# Redesigning a minibinder against a DUF2750 domain-containing protein

The target is a DUF2750 domain-containing protein.

Target sequence: MAKILSRTQIDAIVALPGPKRYQHFIKVVADWEVVWGLYKDGWALASTEDGEKVFPVWPAKEYADMCAGGEWEEYEVKSFSVDELMTELVPSLKNDGVLVGVFYTPSDNGVVPDMEQFIEDINAELEKY

Starting binder sequence: RPLGRGLLIIEVPMPSNAGPDDIITVRVKEYDANGNLVREEEYRIRRRDLAELLAQFPFPGPQILRYLPQ

The two are predicted to dock like this:
Amino acid sequence: MAKILSRTQIDAIVALPGPKRYQHFIKVVADWEVVWGLYKDGWALASTEDGEKVFPVWPAKEYADMCAGGEWEEYEVKSFSVDELMTELVPSLKNDGVLVGVFYTPSDNGVVPDMEQFIEDINAELEKY
Amino acid sequence: RPLGRGLLIIEVPMPSNAGPDDIITVRVKEYDANGNLVREEEYRIRRRDLAELLAQFPFPGPQILRYLPQ
Repeated sequence: MAKILSRTQIDAIVALPGPKRYQHFIKVVADWEVVWGLYKDGWALASTEDGEKVFPVWPAKEYADMCAGGEWEEYEVKSFSVDELMTELVPSLKNDGVLVGVFYTPSDNGVVPDMEQFIEDINAELEKY
Repeated sequence: RPLGRGLLIIEVPMPSNAGPDDIITVRVKEYDANGNLVREEEYRIRRRDLAELLAQFPFPGPQILRYLPQ
């Protein structure tokens, strides 16, 4: 996937408003079954204004890389499968009170969906195949 | 080495290693912009209470969730 993304495609997707970036994330991760995060001897977290912990995820390496050069300098861009996301990570985050943040950009926070809706959206997209 | 805006590290056991009723050790470490450890707290709680504990540590800078194998 990484070798297919052009600079023009990246710029266009990054410029989308949050809801559109969220929709893009759902479609891409269901298609490729790979999710990206940031890792430095542990997984990067962000926070909401209220102090809630948020686990950031991206649909492709290039988008995570854009964020690794700023706030998360020196973090490794690390992938995991949608199966690992759905069967291991999401259940753990729900149990531990950690939210998921979808598709941060250098200028915009990620979209924080209702966790049950996030699960439903991914499963619905996966069922199309 | 400077961390810019400091760093908060949250260390918890892997979920597979502790069920909701199990007592876990949670460590919260805070480093300042110069990399100095300025706060270190250790809590022994039931896993199901972890969400409430984490809500007590707002941090505007970088944060790491470290799942420990034990």

Every structure and outcome here is a computed view of the interface, and none is a laboratory measurement.

## 1. Arg5→Ile and Leu54→Val

It is through Arg5→Ile and Leu54→Val that the binder is first modified, and its predicted affinity falls sharply. In the starting design, our current lead, loop residue Arg5 only brushes the target's Glu71, while Leu54, in the binder's helix, grazes the target's Lys53, Asp96 and Val98. The mutant has no reliable bound position. Such light contacts do not explain so large a loss.

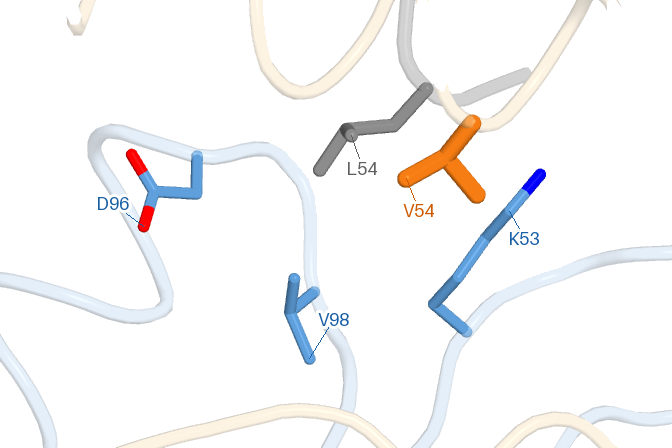
Leu54→Val near the target's Lys53, Asp96 and Val98, with the old side chain gray, the new one orange and target residues blue. Throughout, dashed lines are the polar contacts of just the one model drawn; the discussion ignores those that don't recur across predictions.

## 2. Gln63→Met and Arg66→Met

With Gln63→Met and Arg66→Met, predicted affinity drops far below the current lead's. Both positions lie on the binder's fourth strand. Gln63 pairs backbone to backbone with the target's Leu45 and hydrogen-bonds to its Ser47 and Lys53, while Arg66 forms a salt bridge with the target's Asp41. Methionine offers length without charge or strong hydrogen bonding, which may be why no convincing complex emerges.

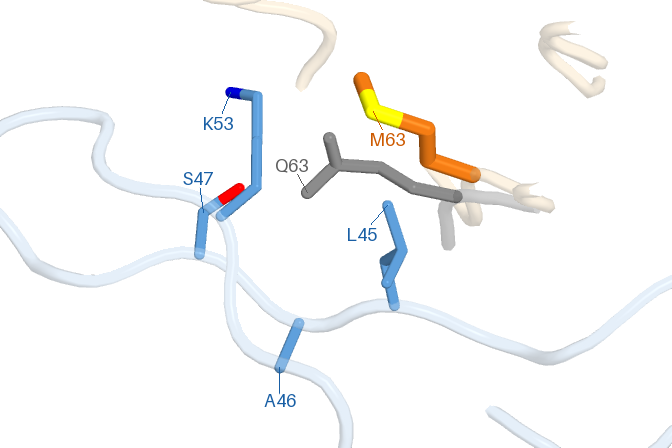
Gln63→Met with the target's Leu45, Ala46, Ser47 and Lys53.

## 3. Leu7→Ile, Leu65→Ala and Arg66→Lys

For the Leu7→Ile, Leu65→Ala and Arg66→Lys mutant, the interface is predicted to bind much worse. Loop residue Leu7 scarcely reaches the target's Tyr75, but Leu65 pairs with the backbone of the target's Trp43 and rests against its Leu45. Alanine gives up most of that hydrophobic surface, and lysine keeps arginine's charge but not its broad hydrogen-bonding head. Either could contribute to the now uncertain docking.

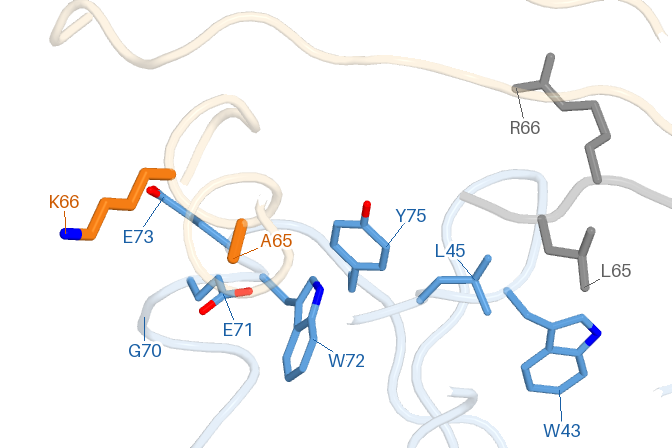
Leu65→Ala and Arg66→Lys overlaid on the earlier pose, with target residues including Trp43, Leu45 and Tyr75.

## 4. Arg5→Val, Leu7→Ala and Phe59→Trp

Arg5→Val, Leu7→Ala and Phe59→Trp modify the binder's loops, and its predicted affinity falls steeply. All three original residues touch the target only lightly: Arg5 at Glu71, Leu7 at Tyr75, and Phe59 at Ser47 and Lys53. The mutant finds no dependable placement, and the old contacts offer little explanation.

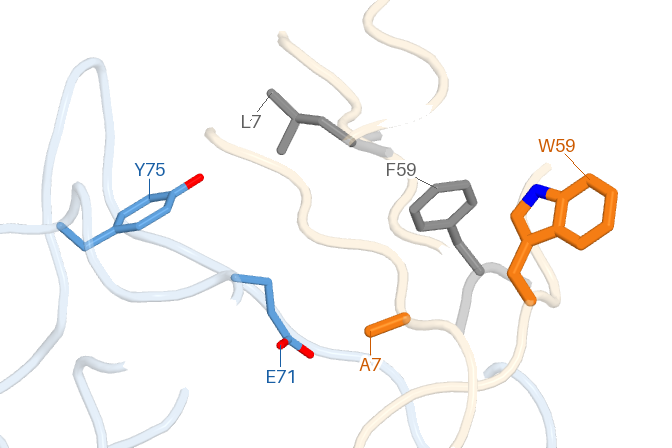
Phe59→Trp and Leu7→Ala, with the target's Glu71 and Tyr75.

## 5. Pro15→Gly, Leu50→Tyr and Tyr67→Glu

With Pro15→Gly, Leu50→Tyr and Tyr67→Glu, expected affinity is greatly reduced. In the current lead, loop residue Pro15 lies against the target's Ser92, helix residue Leu50 leans on its Asp96, and Tyr67 hydrogen-bonds to that same aspartate. No clear binding mode survives. Glutamate plausibly repels Asp96, though a looser loop or added bulk in the helix could also matter.

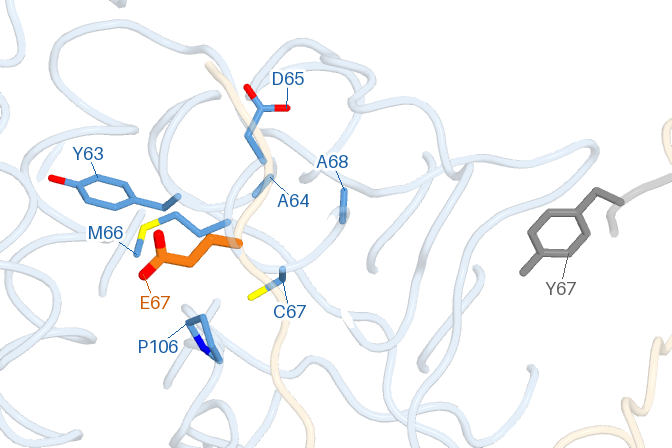
Tyr67→Glu overlaid on the earlier pose, with target residues Tyr63 through Ala68 and Pro106.

## 6. Arg5→Gln, Ala51→Lys and Leu65→His

The Arg5→Gln, Ala51→Lys and Leu65→His mutant is predicted to bind far more weakly. Arg5 and helix residue Ala51 make only glancing contacts, the latter with the target's Asp96 and Gly97. Lysine might seem a natural partner for the aspartate, but the complex is too uncertain to show any such pairing. A polar histidine may also be a poor substitute for leucine against the target's Leu45.

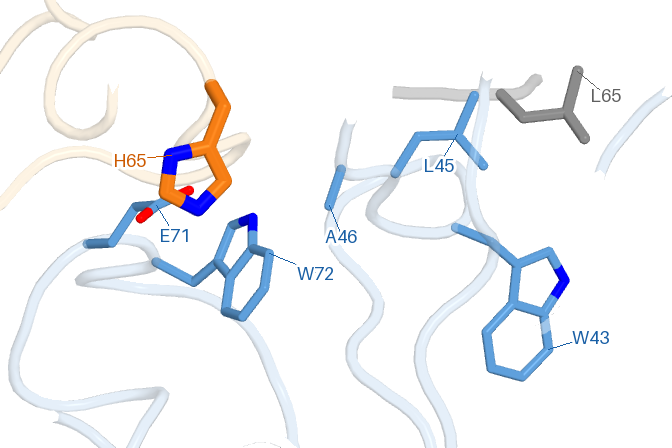
Leu65→His overlaid on the earlier pose, with target residues including Trp43, Leu45 and Trp72.

## 7. Leu50→Thr and Pro60→Lys

It is through Leu50→Thr and Pro60→Lys that the binder next changes, and its predicted affinity rises substantially. Thr50 sits against the target's Asp96 as leucine did, but is smaller and more polar, which may suit a charged neighbor. Loop residue Pro60 had no lasting target contact, whereas Lys60 hydrogen-bonds to the backbone of the target's Glu49, bringing positive charge to an acidic loop.

Elsewhere, the binder's Arg47 gains packing and a backbone hydrogen bond with the target's Asn95, and its Tyr67 settles against the target's Leu89. The credit cannot be divided between the replacements. Both carry forward in the new current lead.

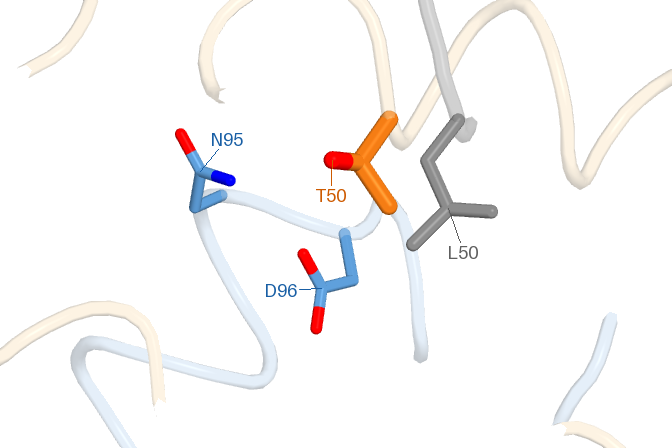
Leu50→Thr beside the target's Asn95 and Asp96.

## 8. Leu7→Ala and Pro58→Leu

With Leu7→Ala and Pro58→Leu, predicted affinity falls well below the current lead's. Loop residue Pro58 nestles against the target's Gly51, which leucine only skims, and Ala7 loses the faint touch on the target's Tyr75.

The binder's Arg5 gains a hydrogen bond to the backbone of the target's Glu71, and its Pro62 and Gln63 pick up contacts with the target's Tyr75. However, binder residues Arg1, Ile10 and Arg47 lose, respectively, a salt bridge to Glu73, packing on Lys53 and the backbone bond to Asn95. Proline's rigidity may help hold the loop in place.

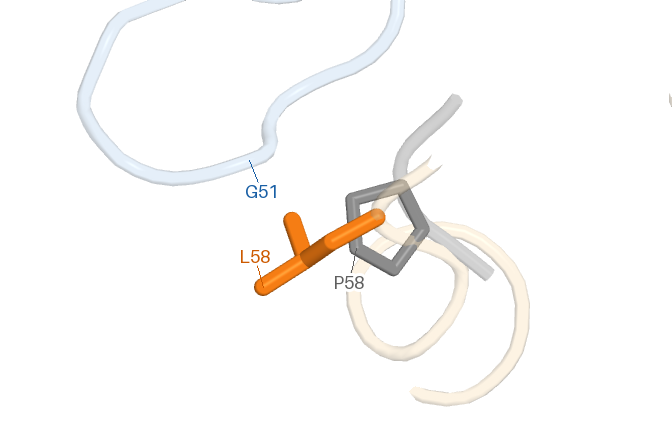
Pro58→Leu near the target's Gly51, with the old binder laid onto the new pose.

## 9. Gln63→Phe and Tyr67→Arg

For the Gln63→Phe and Tyr67→Arg mutant, modelled binding is much worse, with no settled arrangement on the target. Phenylalanine cannot reproduce Gln63's hydrogen bond to the target's Lys53. In the current lead, Tyr67 lies against the target's Leu89, Ser92 and Leu93 and hydrogen-bonds to Asp96 and the Ser92 backbone. Both charges have now been tried at position 67, alongside other replacements, and the results hint that the aromatic ring matters.

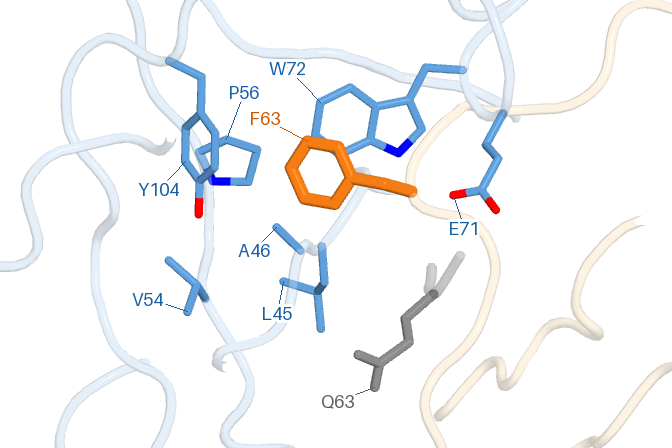
Gln63→Phe overlaid on the earlier pose, with target residues including Leu45, Ala46 and Trp72.

## 10. Met14→Tyr, Ala51→Tyr and Arg66→Tyr

Met14→Tyr, Ala51→Tyr and Arg66→Tyr give the binder three new rings, and its predicted affinity falls heavily. In the current lead, loop residue Met14 contacts the target's Glu88, and Ala51 fits against its Asp96. Tyrosine may crowd the space that alanine occupies, and at position 66 it cannot form the salt bridge to the target's Asp41. The mutant cannot be placed with confidence.

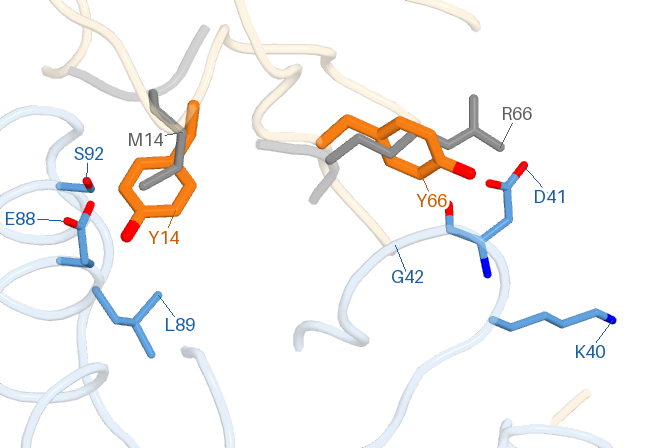
Arg66→Tyr and Met14→Tyr overlaid on the earlier pose, with target residues including Asp41 and Glu88.

## 11. Leu7→Ile, Leu54→Trp and Lys60→Ala

With Leu7→Ile, Leu54→Trp and Lys60→Ala, computed affinity declines sharply, and the bound geometry becomes unclear. Alanine removes the lysine side chain from beside the target's Glu49. Tryptophan adds bulk where Leu54 just grazed the target's Lys53 and Asp96, yet smaller valine also appeared in a failing mutant, so crowding is not a sufficient explanation.

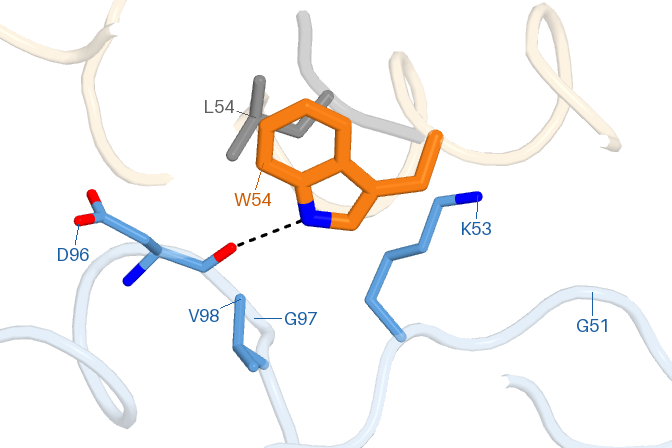
Leu54→Trp with the target's Gly51, Lys53, Asp96, Gly97 and Val98.

## 12. Ser16→Asn and Arg66→Glu

The Ser16→Asn and Arg66→Glu mutant is expected to bind far worse and yields no trustworthy complex. Loop residue Ser16 has no persistent target contact, so suspicion falls on position 66. Arginine there packs against the target's Asp41, hydrogen-bonds to its backbone and complements its charge. Glutamate would turn that attraction into repulsion.

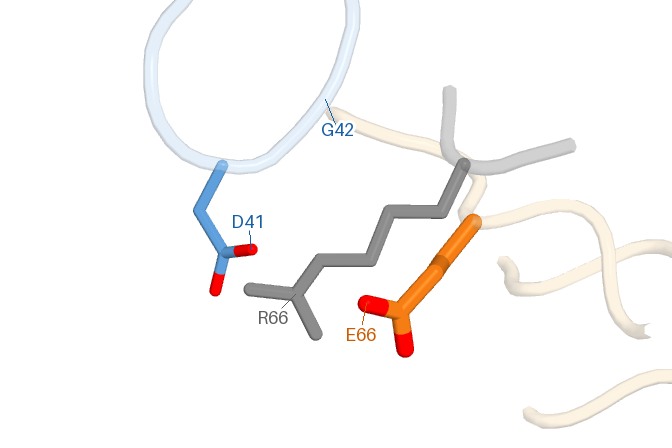
Arg66→Glu overlaid on the earlier pose, with the target's Asp41 and Gly42.

## 13. Leu65→Gln and Arg66→Tyr

It is through Leu65→Gln and Arg66→Tyr that the fourth strand is modified, and predicted affinity falls a long way. Glutamine puts a polar amide where leucine met the target's Leu45, and tyrosine again removes the charge facing its Asp41. Backbone pairing remains chemically possible, but no well-defined complex forms, suggesting that the strand needs suitable side chains too.

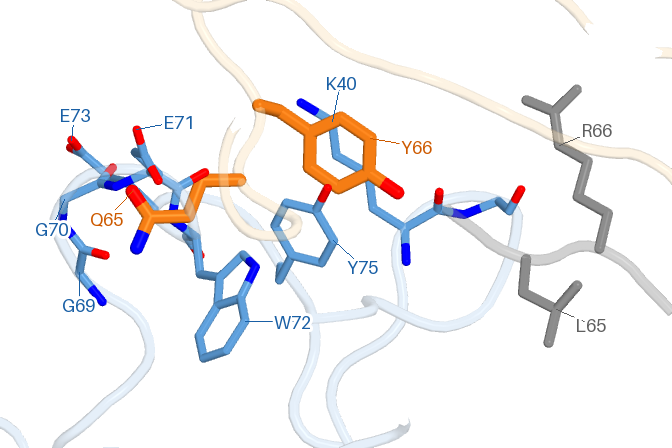
Arg66→Tyr and Leu65→Gln overlaid on the earlier pose, with target residues including Lys40, Asp41 and Tyr75.

## 14. Thr50→Asn, Ala51→Ser and Lys60→Arg

With Thr50→Asn, Ala51→Ser and Lys60→Arg, predicted affinity ends up far lower. Asn50 trades packing for a hydrogen bond to the target's Asp96, and Ser51 keeps alanine's contact with that residue. Arg60 preserves the bond to the backbone of the target's Glu49 and also packs against it. The binder's Arg1 loses its salt bridge to the target's Glu73, but these modest shifts do not readily account for the decline.

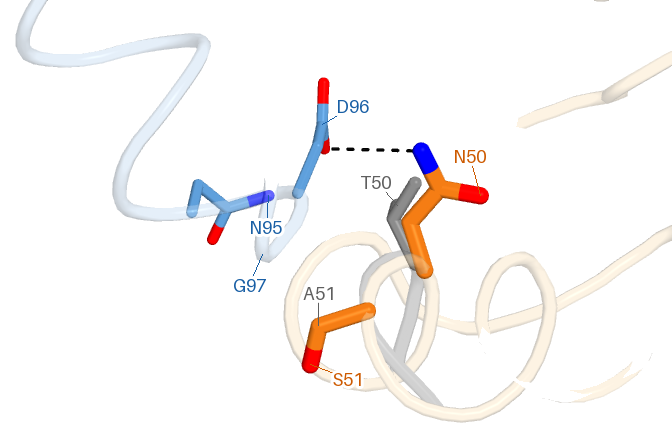
Ala51→Ser and Thr50→Asn near the target's Asn95, Asp96 and Gly97.

## 15. Ser16→Pro, Glu41→Arg and Phe59→His

For the Ser16→Pro, Glu41→Arg and Phe59→His mutant, the interface is predicted to bind better. Binder positions 16 and 41, the latter on the third strand, have no steady target contact before or after. Phe59 made a backbone hydrogen bond with the target's Ser47, whereas His59 pairs backbone to backbone with its Gly51. Next door, the binder's Lys60 gains packing against the target's Glu49.

A better-seated loop is a plausible explanation, although proline's stiffness or arginine's charge could help indirectly. The salt bridge from the binder's Arg1 to the target's Glu73 disappears here too, so it seems dispensable. All three replacements carry forward into the current lead.

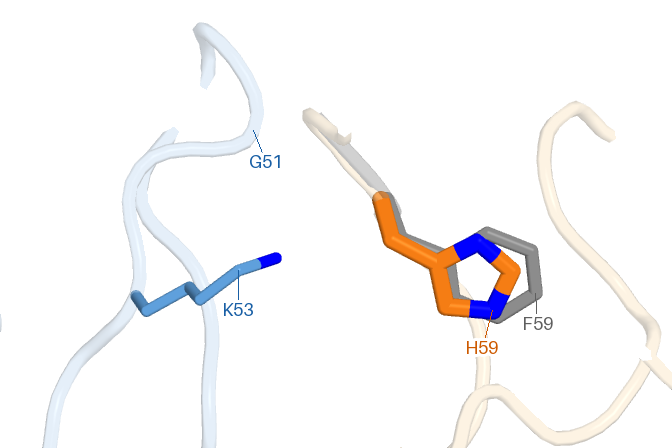
Phe59→His with the target's Gly51 and Lys53.

## 16. Val12→Lys, Arg47→Asp and Ile64→His

Val12→Lys, Arg47→Asp and Ile64→His alter the binder, and its predicted affinity falls markedly. On the first strand, Lys12 turns a faint touch on the target's Asp96 into a salt bridge. His64 keeps isoleucine's packing on the target's Tyr75 and adds a hydrogen bond, while packing on its Gly42 passes to the binder's Arg66.

In the helix, however, Asp47 gives up arginine's contacts with the target's Asn95 and Asp96 and places a negative charge close to Asp96. That repulsion and those lost contacts probably outweigh the gains.

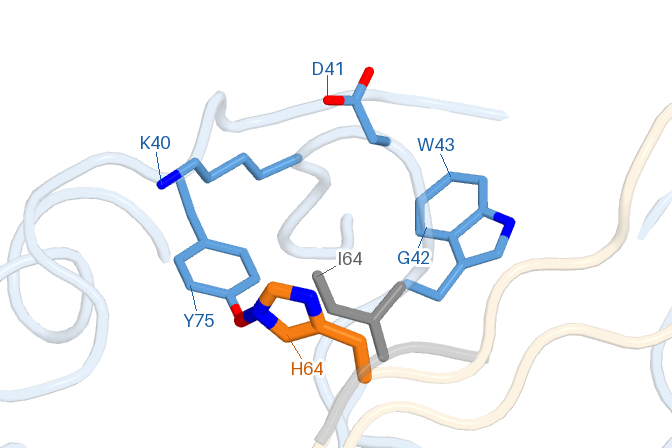
Ile64→His with target residues including Gly42, Trp43 and Tyr75.

## 17. Leu7→Phe and Leu65→Tyr

With Leu7→Phe and Leu65→Tyr, predicted affinity drops steeply, and the binder has no assured position. Leu7 makes no stable target contact in the current lead, so the likelier cause is disturbed packing between position 65 and the target's Leu45. Smaller, polar and larger residues have all fared poorly there, though never as lone replacements.

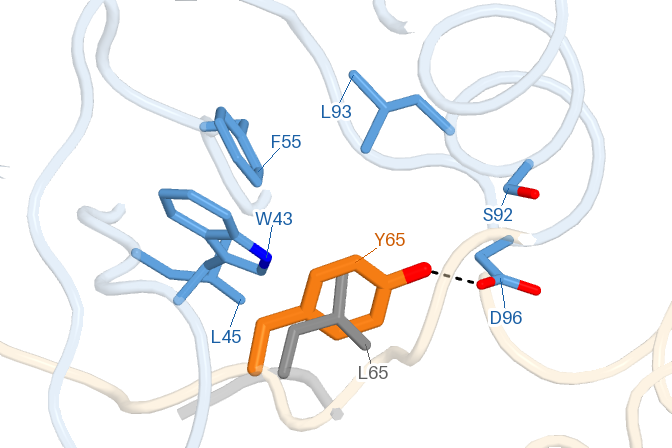
Leu65→Tyr with target residues including Trp43, Leu45, Phe55 and Leu93.

## What this target wants from a binder

The best design is mutant 15, which carries Ser16→Pro, Glu41→Arg, Leu50→Thr, Phe59→His and Pro60→Lys. Its interface is confidently modelled, and it is predicted to bind far better than the starting design.

Final binder sequence: RPLGRGLLIIEVPMPPNAGPDDIITVRVKEYDANGNLVREREYRIRRRDTAELLAQFPHKGPQILRYLPQ

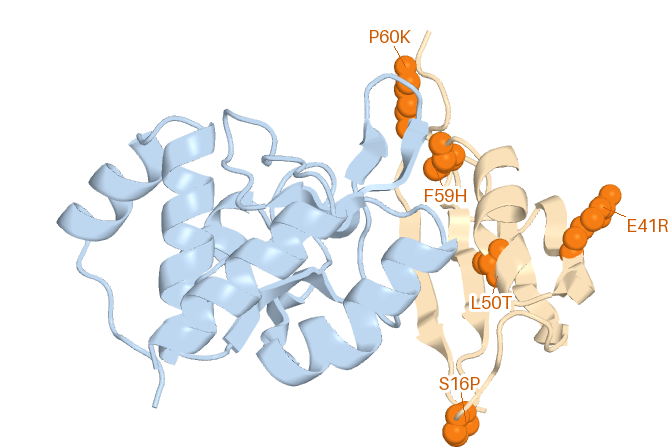
The final complex, with the target pale blue, the binder pale orange and side chains that differ from the start as orange spheres.

Because replacements always came in groups, preferences at single positions are inferences. The predictions favor a binder strand that pairs with the backbone of the target's Trp43 and Leu45. Along it, they favor polar Gln63 for the target's Lys53, hydrophobic Ile64 for Gly42 and Tyr75, Leu65 for Leu45, and positive Arg66 for Asp41. Tyr67 completes the strand, with a ring for the target's Leu89, Ser92 and Leu93 and a hydroxyl for Asp96.

In the binder's helix, they favor positive Arg47 beside the target's Asn95 and Asp96, with compact Thr50 and Ala51 against Asp96. In the following loop, they favor rigid Pro58 and the His59 backbone at the target's Gly51, and Lys60 against its acidic Glu49 and Asp50. The binder's Ile10 and the backbone of its Phe57 add contacts with the target's Lys53.

The predictions disfavor negative charge facing the target's Asp41 or Asp96, bulky rings at binder positions 50 and 51, and changes to binder residues 63 through 67, even when a mutant offers a new hydrogen bond or salt bridge in exchange.